# Side-chain replacements in an antibody Fv against dehydrogenase/reductase 4

The antibody covered a surface of dehydrogenase/reductase 4 formed by two loop-and-helix stretches, where exposed hydrophobic side chains lay among charged and polar groups.

Target sequence: MWGKLRKLHGGIDILVSNAAVNPFFGNLMDVTEEVWDKILDINVKATALMTKAVVPEMEKRGGGSVVIVASIAAYTPFPGLGPYNVSKTALLGLGKNLAIELAHSNIRVNCLAPGIIKTNFSQVLWMDKAREETLKEAMRIRRLGTPEDCAGIVSFLCSEDASYITGETVTVAGGAPSRL

Starting Fv: VH: EVQLQQSGPELVQPGASVKISCKTSGYDFSYLNIHWVKQSHGKSLEWIGGIQVQLDYASYKQSFKDKATLTVDKSSSTAYMELNSLTSEDSAVYYCATQFFLYWGQGTLVTVSA VL: DILLTQSPAILSVSPGERVSFSCRASQSLSNYLHWFQQRINGSPRLLIEYVTASMSGIPSRFSGSGSGTDFTLTINSVESEDIADYYCQQTFRLPYTFGSGTKLEIK

Structure prediction before any mutation:
Amino acid sequence: MWGKLRKLHGGIDILVSNAAVNPFFGNLMDVTEEVWDKILDINVKATALMTKAVVPEMEKRGGGSVVIVASIAAYTPFPGLGPYNVSKTALLGLGKNLAIELAHSNIRVNCLAPGIIKTNFSQVLWMDKAREETLKEAMRIRRLGTPEDCAGIVSFLCSEDASYITGETVTVAGGAPSRL
Amino acid sequence: EVQLQQSGPELVQPGASVKISCKTSGYDFSYLNIHWVKQSHGKSLEWIGGIQVQLDYASYKQSFKDKATLTVDKSSSTAYMELNSLTSEDSAVYYCATQFFLYWGQGTLVTVSA
Amino acid sequence: DILLTQSPAILSVSPGERVSFSCRASQSLSNYLHWFQQRINGSPRLLIEYVTASMSGIPSRFSGSGSGTDFTLTINSVESEDIADYYCQQTFRLPYTFGSGTKLEIK
């Protein structure tokens, strides 16, 4: 649930698969300062600090690739998940800023914005069958995604075939609404 | 498939404490929020508080802030509520429930003898 | 705290009748109003969330409506298995609160 470090294609590729922390289900106005602090620390600050920790090694090896896992919630907020939605929006800005500042080091930074992916993290959204069907109708999708639906694009973004791609966000959401 | 199994009935004396367990299965415990609800005999339901397992962070209705303590044991996938300084007004059935109140435990009867 | 007032306290109806449960809030809830059923000796069961969204396995005779401060649960044709207490709950603002309940009886 934390970010991963791995070597790929002769360099260090970092998948910052951030922890999906969403401890609050309810009205945004009920969110306490402590809950805000924890969500932002885990979902946003930890991503920034983990990237910072690995940049020296990437520079030593002549470059690298960072993939930040955001969410379509950054574009189309899920009701009742306010602080999570905000944290995922912040990751889009973090990715763009890192891409600009790390370009001179030959380090690319891109975001992935998955739709609703069947994982242990998201189980509360789809474990009730009626809720799952409502969600698919609202998002205009035929099925929920799987982790495998994201694997190919992550591999591509970390490969030499994506060498001219940085500062971008790629949506993998089965057609769910996103920005224009 | 999500199940919450609570500990059995408790008969206790005034002034004592009791600790009720809520063992979960069928879901990753670290992603649960566990709420606790009181139901006095023949009365409505009253929210006591909730605990966010991943953060080990509890919040309480003000009237229960000095009465109840919510904790979790991640290794056993179990949430706990401890009630202290028991009085006859604390005699009730106590439930645990998941976020959205979608799944409930079977309830734990606490009886505080006069 | 947001007060939820349910009326009446007891509904006595014949099988097959249409019945409605009323829930009034002390302030607007948007759509953060939910309905629970509790049979004798049972745990509460979520019937409908967010005013109108029925949970899996809930018979189609149950429906919810309302907005703002006034909400209604309706059973179109009461069956004997519907004998229970019914509660509304708000999750608009902490602390979460439940209504006083309405007991459904069959004549």
């Amino acid at each position: 649930m934390w970010g991963k470090l791995r070597k790929l294609h002769g360099g260090i590729d970092i998948l910052v698969s951030n922890a999906a922390v969403n401890p609050f289900f309810g009205n945004l106005m009920d969110v306490t300062e402590e809950v805000w602090d924890k969500i932002l620390d885990i979902n946003v600050k930890a991503t920034a600090l983990m990237t910072k920790a690995v940049v020296p090694e990437m520079e030593k090896r002549g470059g690298g690739s960072v993939v930040i896992v955001a969410s379509i919630a950054a574009y189309t907020p899920f009701p009742g998940l306010g602080p999570y939605n905000v944290s995922k929006t912040a990751l889009l800005g973090l990715g763009k800023n890192l891409a600009i500042e790390l370009a001179h080091s030959n380090i690319r930074v891109n975001c992935l914005a998955p739709g609703i992916i069947k994982t242990n993290f998201s189980q509360v959204l789809w474990m009730d069958k009626a809720r799952e069907e409502t969600l698919k109708e609202a998002m205009r999708i035929r099925r929920l995604g799987t982790p495998e639906d994201c694997a190919g694009i992550v591999s591509f973004l970390c490969s030499e075939d994506a060498s001219y791609i940085t500062g971008e966000t790629v949506t993998v959401a089965g057609g769910a609404p996103s920005r224009l | 498939e999500v199940q919450l199994q609570q500990s059995g009935p408790e008969l206790v004396q005034p002034g004592a404490s009791v600790k009720i367990s809520c063992k979960t299965s069928g879901y990753d415990f670290s992603y649960l929020n566990i709420h606790w609800v009181k139901q006095s005999h023949g009365k409505s339901l009253e929210w006591i508080g909730g605990i966010q397992v991943q953060l080990d962070y509890a919040s309480y209705k003000q009237s229960f802030k000095d009465k109840a303590t919510l904790t979790v044991d991640k290794s056993s996938s179990t949430a706990y509520m401890e009630l202290n300084s028991l009085t006859s007004e604390d005699s009730a059935v106590y439930y645990c429930a998941t976020q959205f109140f979608l799944y409930w435990g079977q309830g734990t009867l606490v009886t505080v003898s006069a | 705290d947001i007060l939820l007032t349910q009326s009446p306290a007891i509904l006595s109806v014949s099988p097959g009748e249409r019945v409605s449960f009323s829930c009034r809030a002390s302030q607007s809830l948007s759509n953060y109003l939910h309905w629970f059923q509790q049979r004798i000796n049972g745990s509460p069961r979520l019937l409908i969330e967010y005013v109108t969204a029925s949970m899996s396995g809930i018979p189609s005779r149950f429906s919810g409506s309302g907005s703002g401060t006034d909400f209604t649960l309706t059973i179109n044709s009461v069956e004997s298995e519907d004998i229970a207490d019914y509660y509304c709950q708000q999750t608009f603002r902490l602390p979460y609160t439940f209504g006083s309940g309405t007991k459904l009886e069959i004549k």

Residues were numbered sequentially along each chain, without an antibody numbering scheme. All structures and binding effects were computed and would need to be confirmed by experiment. Each design was compared with the baseline, the best design up to that point, initially the starting Fv.

## Design 1: heavy-chain Y103R; light-chain E49A, S56A and Y96D

The heavy-chain replacement was Y to R at position 103 in CDR-H3, where tyrosine had packed against target M127. The light-chain replacements were E to A at framework position 49, S to A at position 56 in CDR-L2, and Y to D at position 96 in CDR-L3. E49 had formed a salt bridge with target R131. S56 had hydrogen-bonded to target D128 and the backbone of K129 and A130, and Y96 to the backbone of target F25.

The combination was predicted to be very harmful. No reliable bound arrangement emerged, perhaps because several polar links were removed at once.

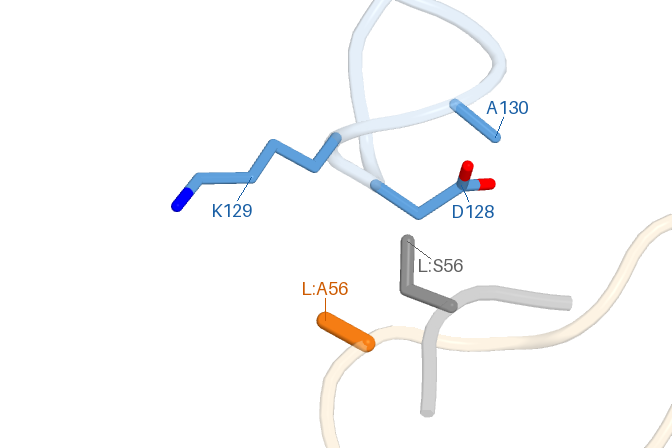
Light-chain S56A near target D128, K129 and A130, with the old side chain gray, the new one orange and target residues blue. These views use one predicted model apiece and draw its polar contacts as dashes; the text follows the consensus of the predictions, so the two can differ.

## Design 2: heavy-chain Y31D and L102H

The heavy-chain replacements were Y to D at position 31 in CDR-H1 and L to H at position 102 in CDR-H3. Y31 had rested on target loop residues N120 and F121, and L102 on target M127.

This pair was predicted to be harmful. D31 still touched F121 and gained a backbone hydrogen bond to target N22, but lost N120, while H102 stayed on M127. More polar side chains probably suited these hydrophobic neighbors less well.

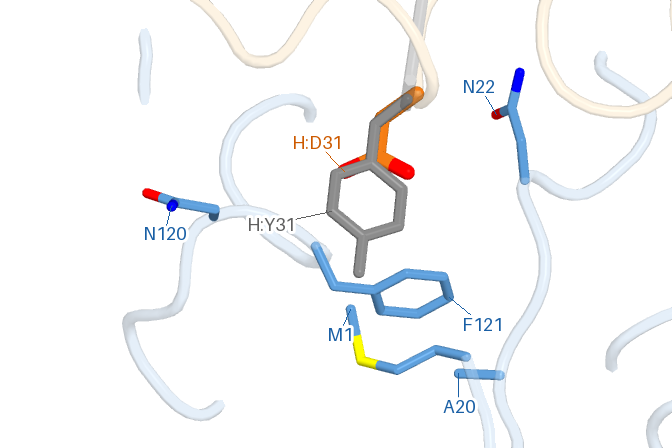
Heavy-chain Y31D near target N22, N120 and F121.

## Design 3: light-chain E49N and Y96I

The light-chain replacements were E to N at position 49, the salt-bridge partner of target R131, and Y to I at position 96, which had bonded to the target F25 backbone.

The changes were predicted to be harmless, though they brought no gain. N49 hydrogen-bonded to R131, while I96 made no lasting contact. Neither original interaction appeared essential, although new packing elsewhere, including light-chain R93 on target N27 and D30, may have compensated.

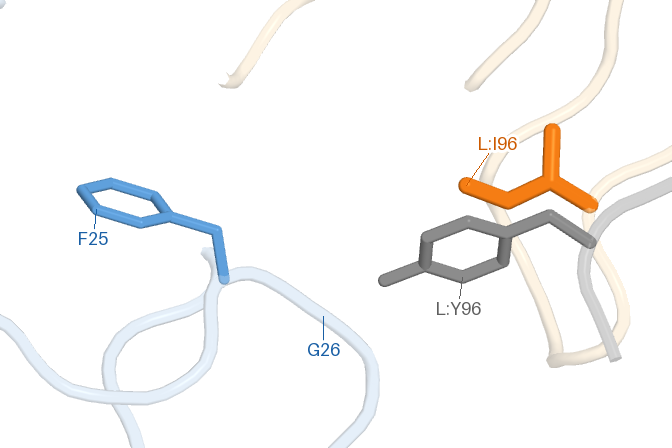
Light-chain Y96I beside target F25 and G26.

## Design 4: light-chain F92R and R93Y

In light-chain CDR-L3, the replacements were F to R at position 92 and R to Y at position 93. The F92 backbone had hydrogen-bonded to target N27, and R93 had only grazed target D30.

A very harmful effect was predicted, and the antibody could not be placed with confidence. The sparse original contacts did not explain so large a loss.

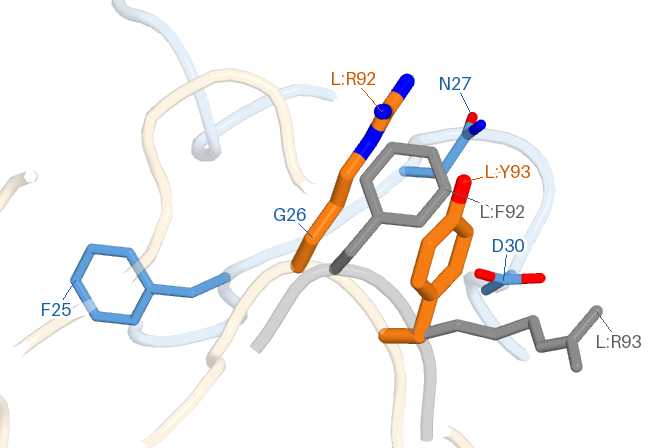
Light-chain F92R and R93Y near target F25, N27 and D30.

## Design 5: heavy-chain Y57A; light-chain S54H

The replacements were Y to A at heavy-chain position 57 in CDR-H2 and S to H at light-chain position 54 in CDR-L2. Y57 had hydrogen-bonded to target T32 and packed on helix residues E34 and V35. S54 had brushed target A130.

This design was predicted to be neutral, and the baseline stood. A57 barely reached E34, and H54 remained marginal to A130. Despite its contacts, the tyrosine apparently contributed little.

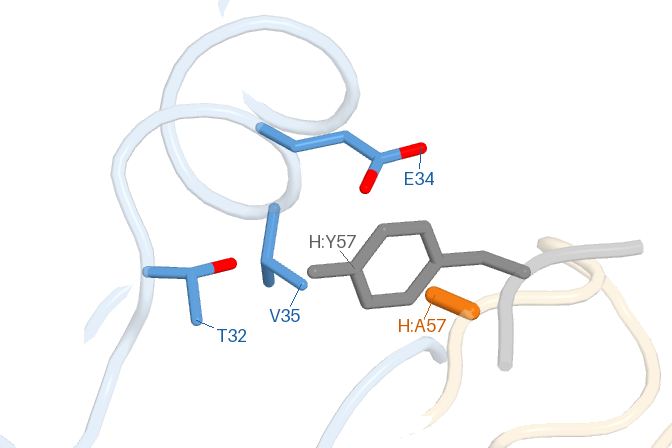
Heavy-chain Y57A near target T32, E34 and V35.

## Design 6: heavy-chain Q52T and F100L

The heavy-chain replacements were Q to T at position 52 in CDR-H2 and F to L at position 100 in CDR-H3. Q52 had packed on target P23 and hydrogen-bonded to its backbone. F100 had lain against target F25, V124 and R131.

The pair was predicted to be helpful and became the baseline. T52 kept only the packing, and L100 lightly touched V124 and R131. New hydrogen bonds joined heavy-chain N33 to the target F25 backbone and light-chain Y32 to target N27. The smaller side chains may have let this target loop settle more favorably.

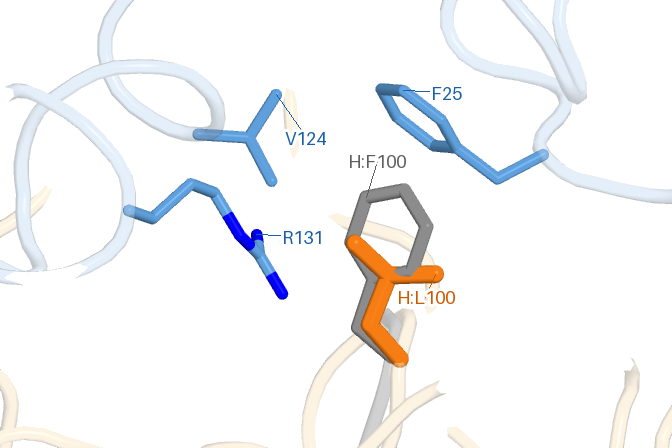
Heavy-chain F100L near target F25, V124 and R131.

## Design 7: heavy-chain Y31I; light-chain L94P

The replacements were Y to I at heavy-chain position 31 and L to P at light-chain position 94 in CDR-L3. Y31 had contacted target N120 and F121. L94 had packed on target D30 and bonded to it through its own backbone.

The result was predicted to be very harmful, with no dependable model of the complex. Proline lacks a backbone NH and could have broken the D30 bond, although losing the tyrosine may also have mattered.

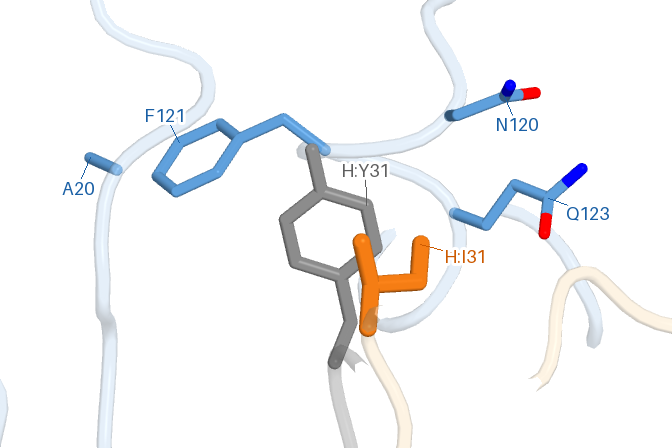
Heavy-chain Y31I near target N120, F121 and Q123.

## Design 8: heavy-chain Q99T and L100F

In heavy-chain CDR-H3, the replacements were Q to T at position 99 and L to F at position 100. Q99 had packed on target F25, while L100 had skimmed target V124 and R131.

The prediction was neither helpful nor harmful, so the baseline was kept. Both new residues packed on F25 and V124, and F100 also on R131. However, heavy-chain N33 lost its bonds to the target P23 and F25 backbone, which may have offset the added packing.

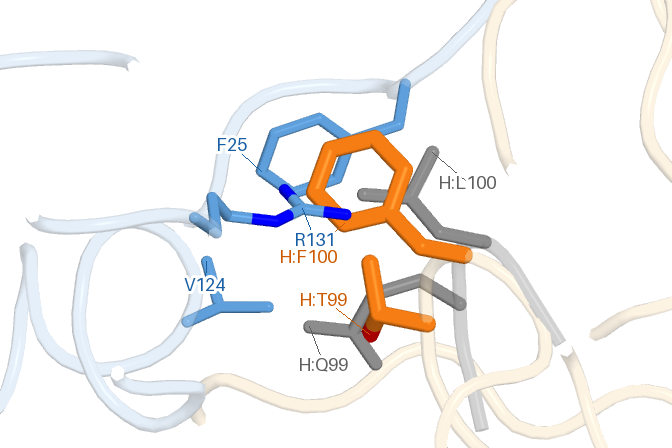
Heavy-chain L100F and Q99T near target F25, V124 and R131.

## Design 9: heavy-chain Y27N; light-chain R93N

The replacements were Y to N at heavy-chain position 27 in CDR-H1 and R to N at light-chain position 93. Y27 had packed on target helix residues Q123 and M127 and bonded to the V124 backbone. In this baseline, R93 had touched target M29.

Together they were predicted to be very harmful. N27 packed on and hydrogen-bonded to Q123 but lost V124 and M127, while N93 grazed target N27 and D30. Short amides probably covered the two target methionines poorly.

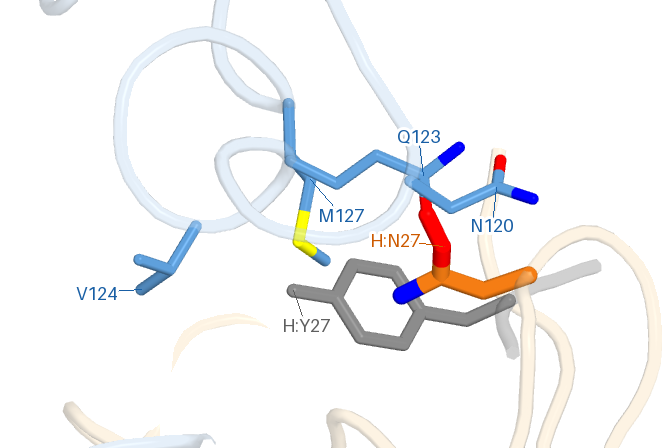
Heavy-chain Y27N near target Q123, V124 and M127.

## Design 10: light-chain E49D and L94P

The light-chain replacements were E to D at position 49, opposite target R131, and L to P at position 94, which had packed on and bonded to target D30.

This design was predicted to be very harmful and yielded no trustworthy binding geometry. Because position 49 had tolerated asparagine, and design 7 had also contained P94, proline was the likelier cause, though it was never tested alone.

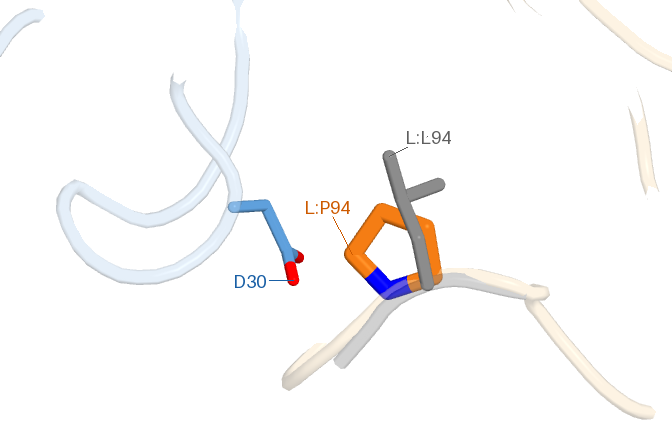
Light-chain L94P beside target D30, with the variant laid onto the earlier design's pose.

## Design 11: heavy-chain D56Y; light-chain S56I

The replacements were D to Y at heavy-chain position 56 in CDR-H2 and S to I at light-chain position 56. The aspartate had scarcely touched target K38, whereas the serine had hydrogen-bonded to target D128, K129 and A130.

The effect was predicted to be very harmful. The tyrosine remained peripheral, and the isoleucine packed on D128 and A130 without any of the hydrogen bonds. Losing that network at the start of a target helix was the likely cost, consistent with design 1.

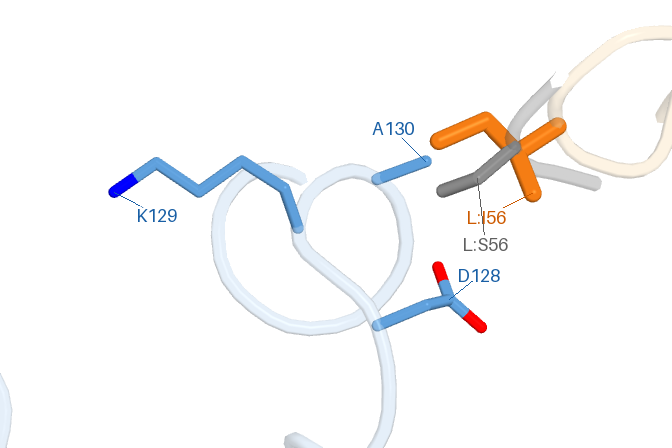
Light-chain S56I near target D128, K129 and A130.

## Design 12: heavy-chain Y27L; light-chain F92N

The replacements were Y to L at heavy-chain position 27 and F to N at light-chain position 92. Y27 had contacted target Q123, V124 and M127, and the F92 backbone had bonded to target N27.

These replacements were predicted to be helpful and were carried forward. L27 lost the V124 bond but kept the packing on Q123 and M127, while N92 only brushed target N27 and D30. Heavy-chain D28 gained hydrogen bonds to target N120 and Q123. Unlike asparagine, leucine at position 27 preserved hydrophobic contact with M127, and it may have made room for D28.

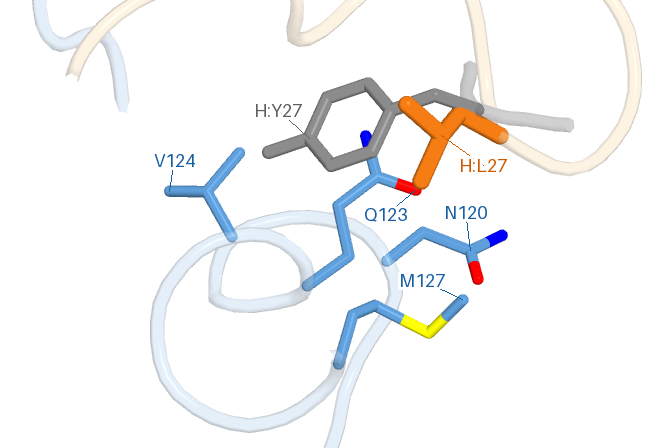
Heavy-chain Y27L near target N120, Q123, V124 and M127.

## Design 13: light-chain M55Y and R93H

The light-chain replacements were M to Y at position 55 in CDR-L2 and R to H at position 93. M55 had packed on target D128 and R131. By now, R93 packed on target N27 and D30 and formed a salt bridge with D30.

The pair was predicted to be very harmful. Y55 kept both contacts, but neighboring light-chain S56 lost its bond to target K129. H93 exchanged the salt bridge for a hydrogen bond and lost N27. Crowding by the tyrosine, loss of charge, or both could have been responsible.

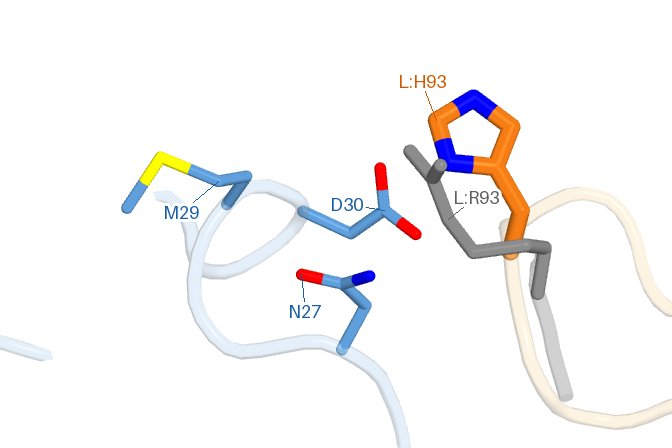
Light-chain R93H near target N27, M29 and D30.

## Design 14: heavy-chain Q99N; light-chain Y32F, M55L and T91N

The heavy-chain replacement was Q to N at position 99, where glutamine had packed on target F25 and V124. The light-chain replacements were Y to F at position 32 in CDR-L1, M to L at position 55, and T to N at position 91 in CDR-L3. Y32 had grazed target P79 and G80, M55 had contacted target D128 and R131, and T91 had no consistent partner.

The set was predicted to be helpful and became the baseline. F32 packed on target F25 and P79, and N91 also reached F25, while N99 kept only V124 and L55 only D128. Better enclosure of F25 by the light chain was a plausible reason, but no replacement could be credited individually.

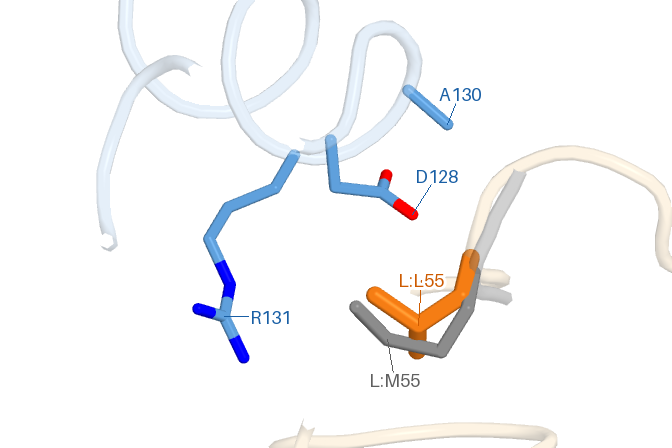
Light-chain M55L near target D128, A130 and R131.

## Final design and target preferences

Design 14 was the best overall and was predicted to be a large improvement on the start. It combined heavy-chain Y27L, Q52T, Q99N and F100L with light-chain Y32F, M55L, T91N and F92N.

Final Fv: VH: EVQLQQSGPELVQPGASVKISCKTSGLDFSYLNIHWVKQSHGKSLEWIGGITVQLDYASYKQSFKDKATLTVDKSSSTAYMELNSLTSEDSAVYYCATNLFLYWGQGTLVTVSA VL: DILLTQSPAILSVSPGERVSFSCRASQSLSNFLHWFQQRINGSPRLLIEYVTASLSGIPSRFSGSGSGTDFTLTINSVESEDIADYYCQQNNRLPYTFGSGTKLEIK

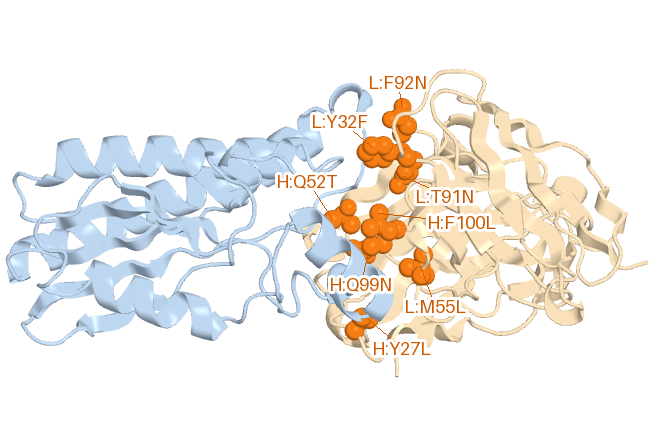
The final complex, with the target pale blue, the antibody pale orange and side chains that differ from the start as orange spheres.

The predictions favored hydrophobic cover without excess bulk. Target F25 was enclosed by heavy-chain L100 and light-chain F32 and N91, while target F24 met heavy-chain H35, W47 and S59 and light-chain L94. Target M127 suited leucine at heavy-chain position 27, and target F121 suited tyrosine at heavy-chain position 31.

The favored polar anchors were a small hydroxyl side chain at light-chain position 56 for target D128 to A130, and arginine at light-chain position 93 with a backbone NH at position 94 for target D30. Heavy-chain D28 added bonds to target N120 and Q123. Light-chain E49 and Y96 and heavy-chain Y57 appeared more flexible.

The predictions argued against proline at light-chain position 94, replacing light-chain S56 or R93, a large ring at light-chain position 55, and short polar residues at heavy-chain positions 27 and 31. Each of these preferences was inferred from replacements made in combination.